The target, a putative TetR-family transcriptional regulator from Microthrixaceae: MAESATSKRERKKQATHLAITEAAWELFADHGYDATTVDDIAAAAEVSQRTFFRYFDSKEAVLFGAWRDEFDELARRMRERPVGEPPMAAMHEALISLAGYYKRQRAVRIQRARLVATSPNVGRYQQVTISPAFQAMLTDALAHRLGVDPTDDLRPALYAAVGMAVVRTATDRWLVDPDRLDLAQLVHAGFAALPGPTS

The starting binder, a 121-residue nanobody: QVQLVESGGRLVQTGGSLRLSCAASGDISSIRFLGWFRQAPGKEREFVAAITWKFGNTYYADSVAGRFTISRDNAKNTVALQMNSLKPEDTAIYYCAAYVRIRGELEVGYWGQGTQVTVSS

The site is mostly helical. Target residues R11 to D30 present the nonpolar L18, A19 and W25 beside the acidic E22 and E26, while a second patch, including D69, Y101 and R104, meets the nanobody's framework. Numbering is sequential along each chain and follows no antibody scheme. All structures and binding outcomes here are computed predictions, with nothing measured experimentally. Each variant is made from, and compared with, the best design so far, called the reference.

## Variant 1

In the binder's CDR1, F33 rests against target L18, A19 and E22. What does F33T do?

Predicted affinity increases, and F33T enters the reference. T33 keeps only the contact with L18, but binder R32 now packs against target E22 and binder L106 against L18. Binder R101 loses its salt bridge to target E46. The smaller side chain may let its neighbours settle closer.

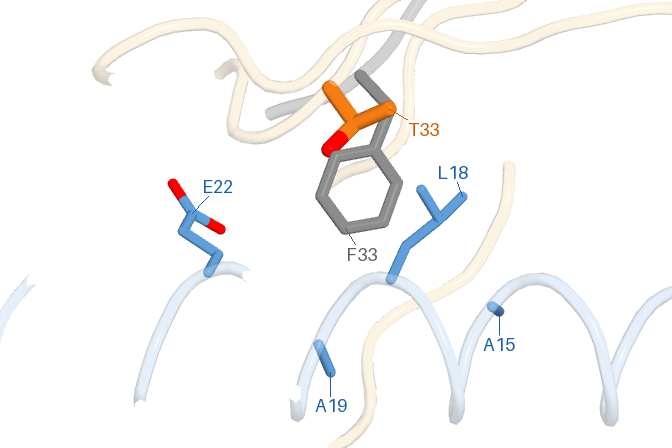
F33T, with the old side chain gray, the new one orange, and target A15, L18, A19 and E22 blue. Only one of the repeated predictions is pictured each time, with dashes for its possible hydrogen bonds; a bond that most other predictions lack is treated as absent in the text.

## Variant 2

T52 in CDR2 only grazes target L18 and E22. How does T52Y fare?

Predicted affinity decreases sharply. No reliable pose emerges, so the reason is uncertain, but the ring may not fit among its present neighbours.

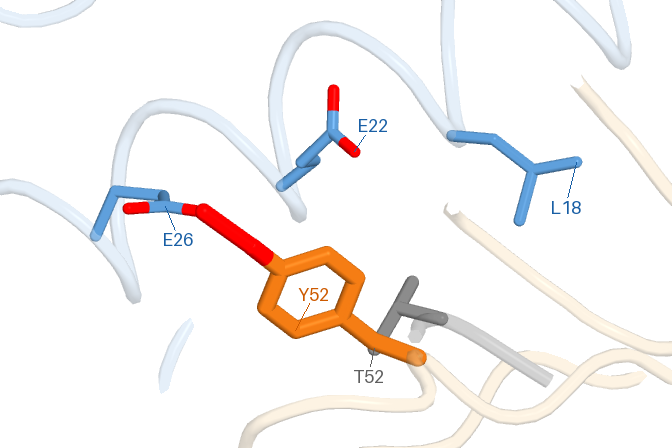
T52Y beside target L18, E22 and E26.

## Variant 3

Y59 in CDR2 lies against target Q14, H17 and L18. What follows from Y59V?

The result is a decrease in predicted affinity. V59 retains H17 and L18 but not Q14, and binder E44 loses a hydrogen bond to the backbone of target S4. In this setting, valine's shorter reach probably costs useful contact.

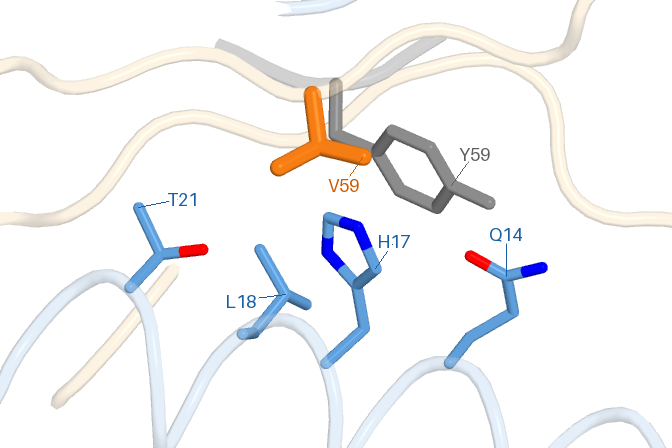
Y59V with target Q14, H17, L18 and T21.

## Variant 4

F55 in CDR2 covers target W25, E26 and A29. What happens with F55R?

Predicted affinity decreases steeply, and the binder cannot be placed with confidence. Arginine could in principle pair with E26, but here that apparently fails to replace the aromatic packing.

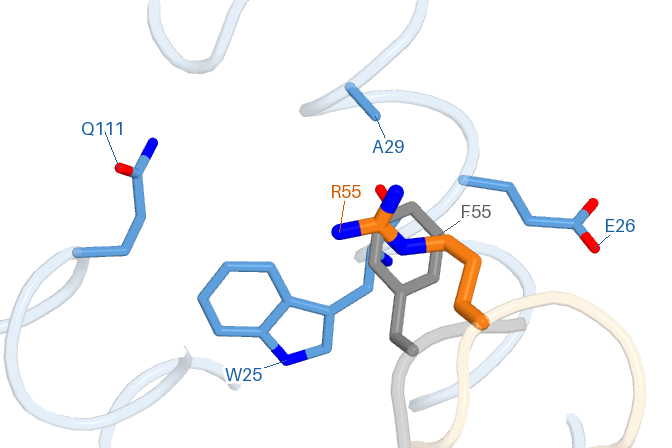
F55R near target W25, E26 and A29.

## Variant 5

Binder T52 brushes target L18 and E22, binder F55 meets target W25, E26 and A29, and binder Y59 meets target Q14, H17 and L18. What does T52Y+F55R+Y59V give?

It gives a large decrease in predicted affinity and no dependable pose. With T33 in the binder, these mutations do not rescue one another.

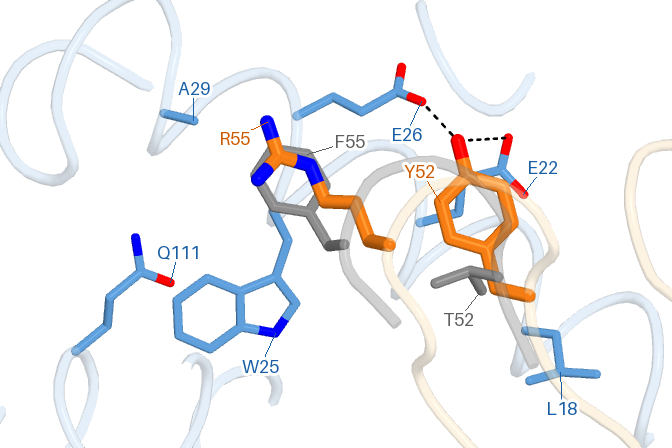
F55R and T52Y with target L18, E22, W25 and E26.

## Variant 6

N57 in CDR2 sits against target T21 and W25. How does N57I compare?

Predicted affinity decreases. I57 touches the same two residues, while binder E44 loses its hydrogen bond to the backbone of target S4. The local contacts do not explain the decrease.

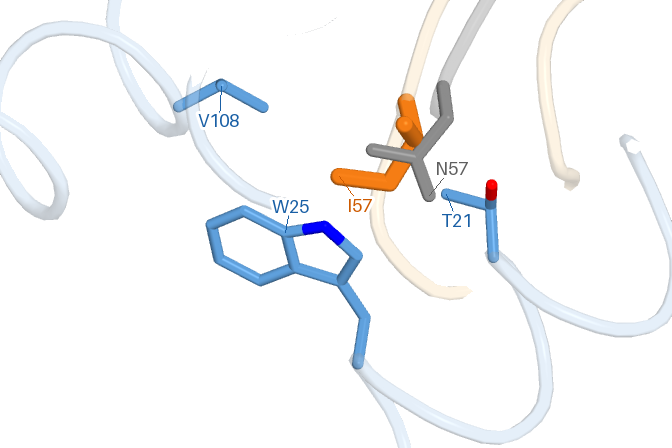
N57I beside target T21, W25 and V108.

## Variant 7

R101 in CDR3 makes only glancing contact with target A19. What is the effect of R101Q?

Predicted affinity decreases, and the pose becomes uncertain. Glutamine removes a positive charge, which may matter near acidic target residues such as E46 even without close contact.

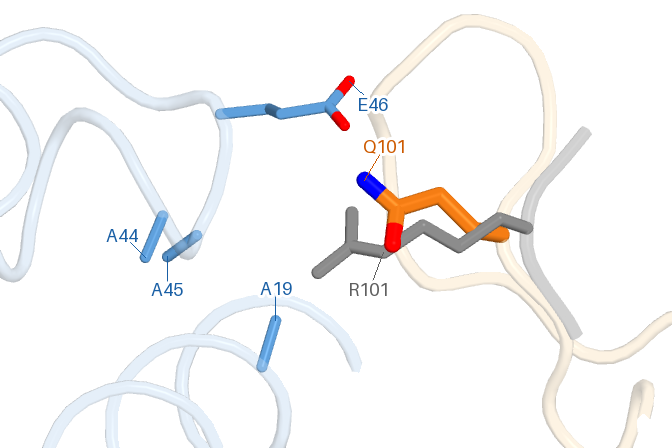
R101Q laid onto the reference pose, with target A19, A44, A45 and E46.

## Variant 8

Binder F55 contacts target W25, E26 and A29. In CDR3, R101 skims target A19 and L106 lies on target L18 and A19. What comes of F55L+R101Y+L106I?

A large decrease in predicted affinity follows, without a trustworthy pose. The lost ring at 55, the lost charge at 101 or the altered branching at 106 could each contribute.

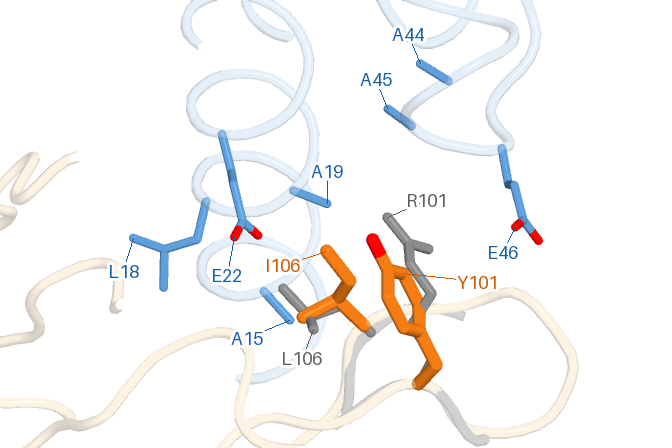
L106I and R101Y overlaid on the reference pose, near target L18, A19, E22 and E46.

## Variant 9

Binder R101 still just reaches target A19. How does R101K fare?

Predicted affinity is about unchanged, and the reference keeps arginine. K101 lightly touches target E46. Set beside R101Q, this suggests that positive charge matters more here than exact shape.

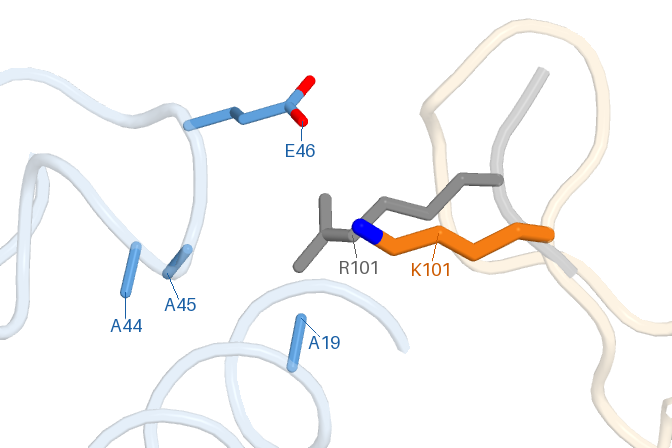
R101K with target A19, A44, A45 and E46.

## Variant 10

In CDR2, T52 grazes target L18 and E22, F55 covers target W25, E26 and A29, and N57 meets target T21 and W25. What does T52F+F55Y+N57S do?

Predicted affinity decreases greatly, and no convincing pose is found. Added bulk at 52 beside an aromatic 55 may crowd the loop, though no single mutation can be blamed.

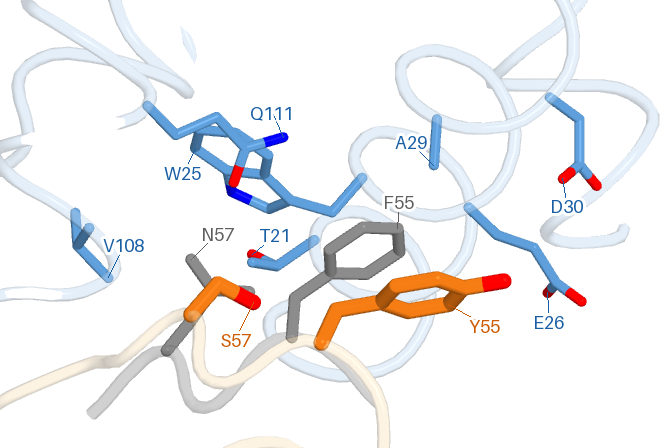
F55Y and N57S near target T21, W25, E26 and A29.

## Variant 11

G56 in CDR2 scarcely contacts target V108. What happens with G56E?

Predicted affinity holds roughly steady, so the mutation is not kept. E56 brushes target R104 and Q105, while binder T58 loses a hydrogen bond to Q105. Small gains and losses may cancel.

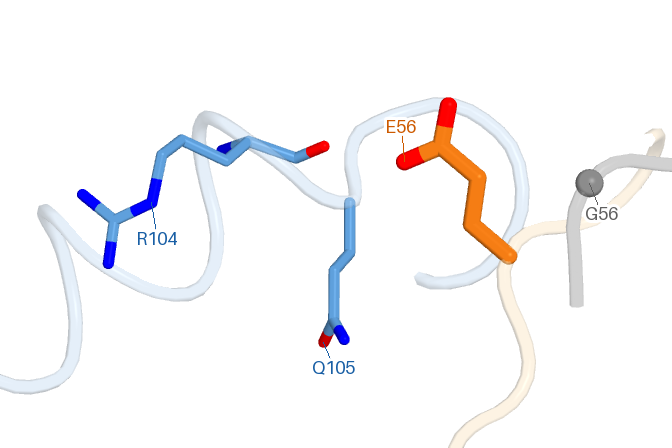
G56E beside target R104 and Q105.

## Variant 12

Binder T33 touches target L18, binder T52 skims target L18 and E22, and binder F55 lies on target W25, E26 and A29. How does T33F+T52Y+F55R compare?

Predicted affinity increases, and all three mutations enter the reference, undoing F33T. F33 packs against L18 and E22. Y52 lies against E22 and E26 and hydrogen-bonds to E26, while R55 forms a salt bridge with E26 and touches A29. Nearby, binder K54 gains contact with E26, and binder Y59 replaces N57 against target T21.

A hydroxyl donor and a positive charge suit this acidic stretch. Since T52Y and F55R each lowered predicted affinity alongside T33, the three positions probably work together.

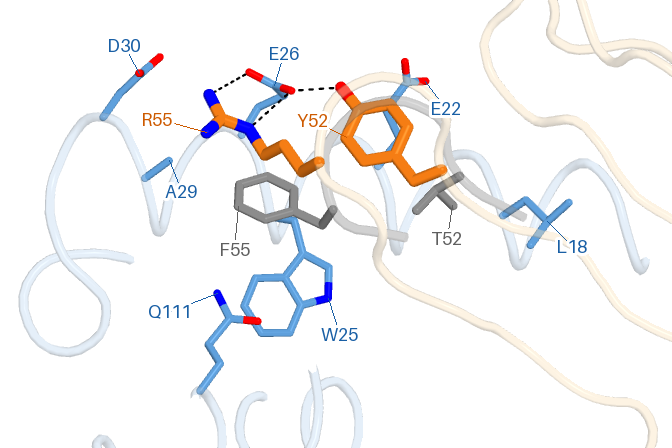
F55R and T52Y with target E22, W25, E26, A29 and D30.

## Variant 13

Binder F33 now meets target L18 and E22, binder R55 pairs with target E26 and touches A29, and binder N57 rests on target W25. What does F33L+R55G+N57G give?

Predicted affinity decreases sharply, leaving no reliable pose. The variant removes a ring and a salt-bridging side chain, and two glycines may loosen CDR2, but these effects cannot be separated.

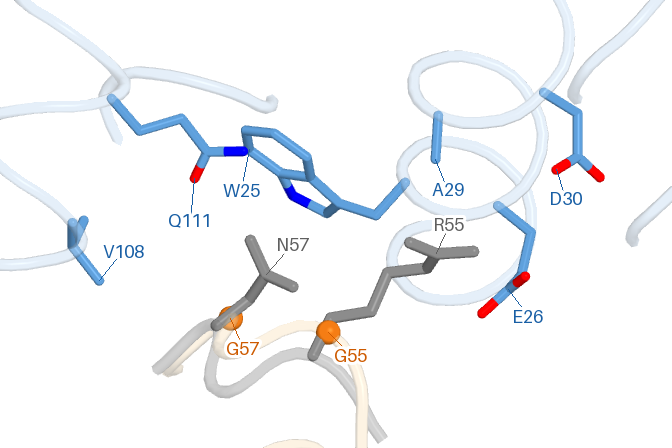
R55G and N57G laid onto the reference pose, with target W25, E26, A29 and D30.

## Variant 14

Three binder rings share target L18: F33 also touches target E22, Y99 also touches target A15, and Y59 also meets target T21 and hydrogen-bonds to W25. What follows from F33R+Y59I+Y99G?

There is a large decrease in predicted affinity, and the binder's placement is uncertain. Removing all three rings plausibly dismantles the nonpolar cover over L18.

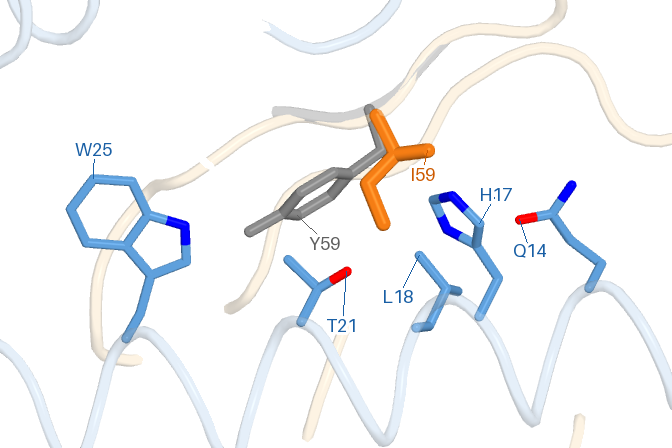
Y59I overlaid on the reference pose, near target L18, T21 and W25.

## Variant 15

Binder Y59 packs against target L18 and T21 and hydrogen-bonds to target W25. What does Y59V do in this reference?

Predicted affinity increases greatly, and Y59V is carried forward. V59 touches only L18, so the contacts alone do not explain the gain. Tyrosine has different partners here than in variant 3, and the remodelled CDR2 may seat better with a smaller residue.

This design differs from variant 5 only in having F33 instead of T33, which isolates the importance of that phenylalanine to this CDR2.

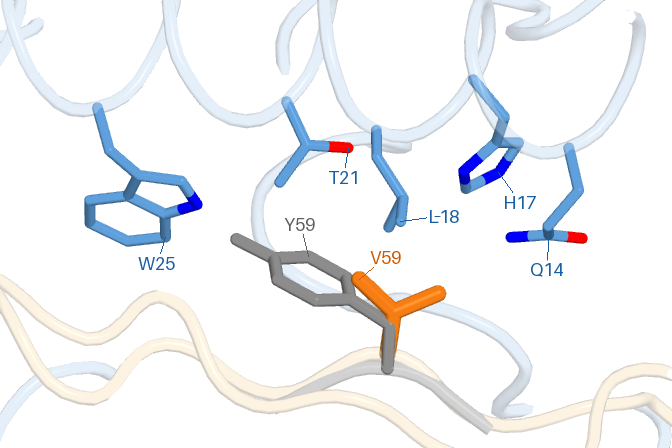
Y59V with target Q14, H17, L18, T21 and W25.

## Variant 16

A50 in CDR2 lies just within reach of target L18. How does A50L fare?

Predicted affinity decreases steeply, with no credible pose. Leucine may be too large for a spot where other binder side chains already surround L18.

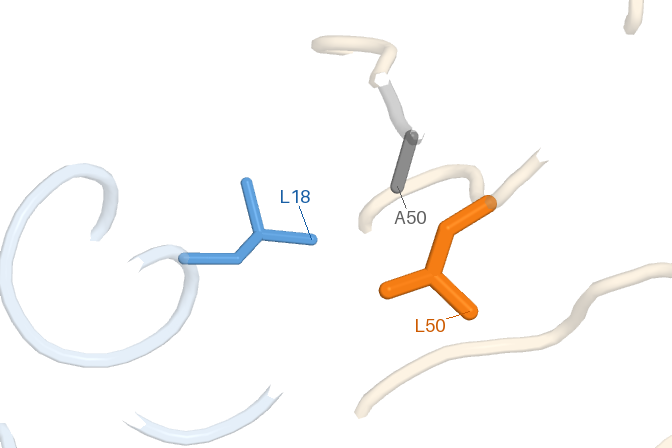
A50L beside target L18.

## Variant 17

Binder Y52 spans target E22, W25 and E26, hydrogen-bonding to E26. Binder N57 and V59 touch target W25 and L18, respectively. What is the effect of Y52H+N57L+V59N?

Predicted affinity decreases by a wide margin. H52 hydrogen-bonds to E22, L57 stays on W25, and N59 hydrogen-bonds to target Q14 and H17. However, binder positions 52 and 54 both lose E26, including the K54 salt bridge, and binder R55 leaves target A29. The new hydrogen bonds apparently do not make up for these losses.

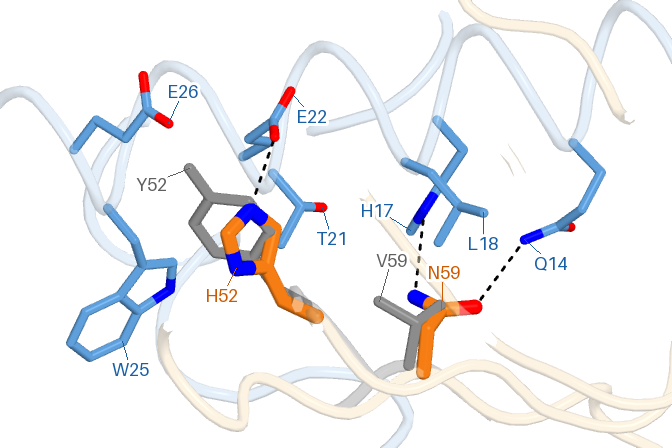
V59N and Y52H with target Q14, H17, L18, E22 and E26.

## Variant 18

Binder Y52 lies across target E22, W25 and E26, with a hydrogen bond to E26. What happens with Y52L?

Predicted affinity stays about the same, and the reference keeps tyrosine. L52 touches only E22, and binder K54 loses its salt bridge to E26. New packing by binder R32, R45 and F47, against target E22, M1 and L18 respectively, may compensate. The tyrosine's hydrogen bond therefore seems dispensable.

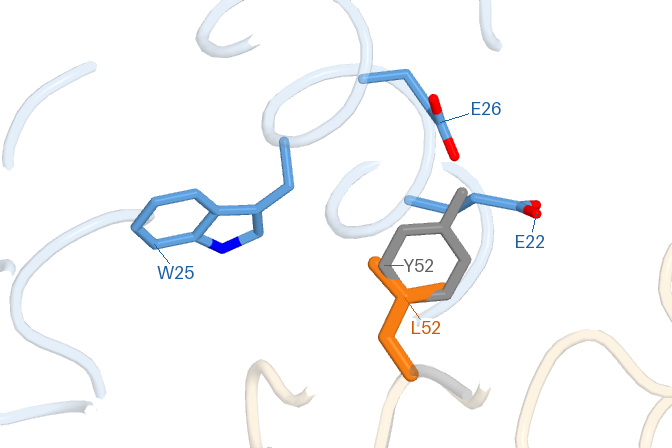
Y52L near target E22, W25 and E26.

## What the target wants

The best design overall is variant 15, which differs from the start by T52Y+F55R+Y59V and has much higher predicted affinity: QVQLVESGGRLVQTGGSLRLSCAASGDISSIRFLGWFRQAPGKEREFVAAIYWKRGNTVYADSVAGRFTISRDNAKNTVALQMNSLKPEDTAIYYCAAYVRIRGELEVGYWGQGTQVTVSS

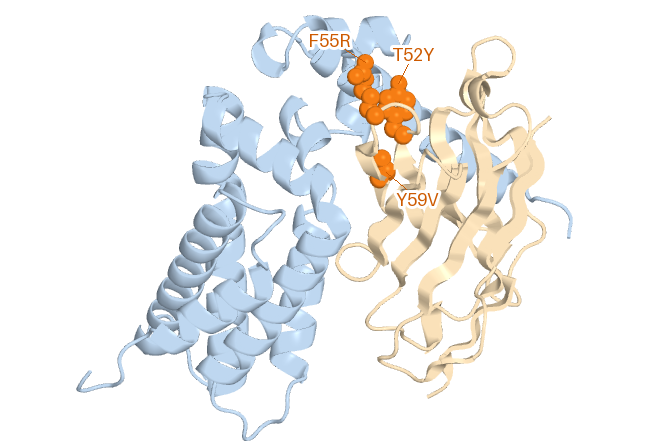
The final complex, with the target pale blue, the binder pale orange and the side chains changed by T52Y+F55R+Y59V as orange spheres.

The predictions favor a nonpolar cover over target L18, supplied by binder F33, V59, Y99 and L106. They also favor positive charges along the target's acidic stretch: in the confidently modelled final complex, binder R32 and R101 pair with target E22, binder K54 with target E26, and binder R55 with target E26 and D30. Binder Y52, R55 and N57 lie against target W25. The framework adds contacts around target R11, E73 and Y101, which no mutation tests directly.

The favored binder residues depend on one another. R55 and V59 suit a design with F33 and a large residue at 52, either tyrosine or leucine, whereas T52Y, F55R and Y59V each lower predicted affinity alongside T33. In the settings tried, the predictions argue against enlarging A50, replacing N57 with isoleucine, removing the positive charge at 101, or stripping several rings from around target L18 at once.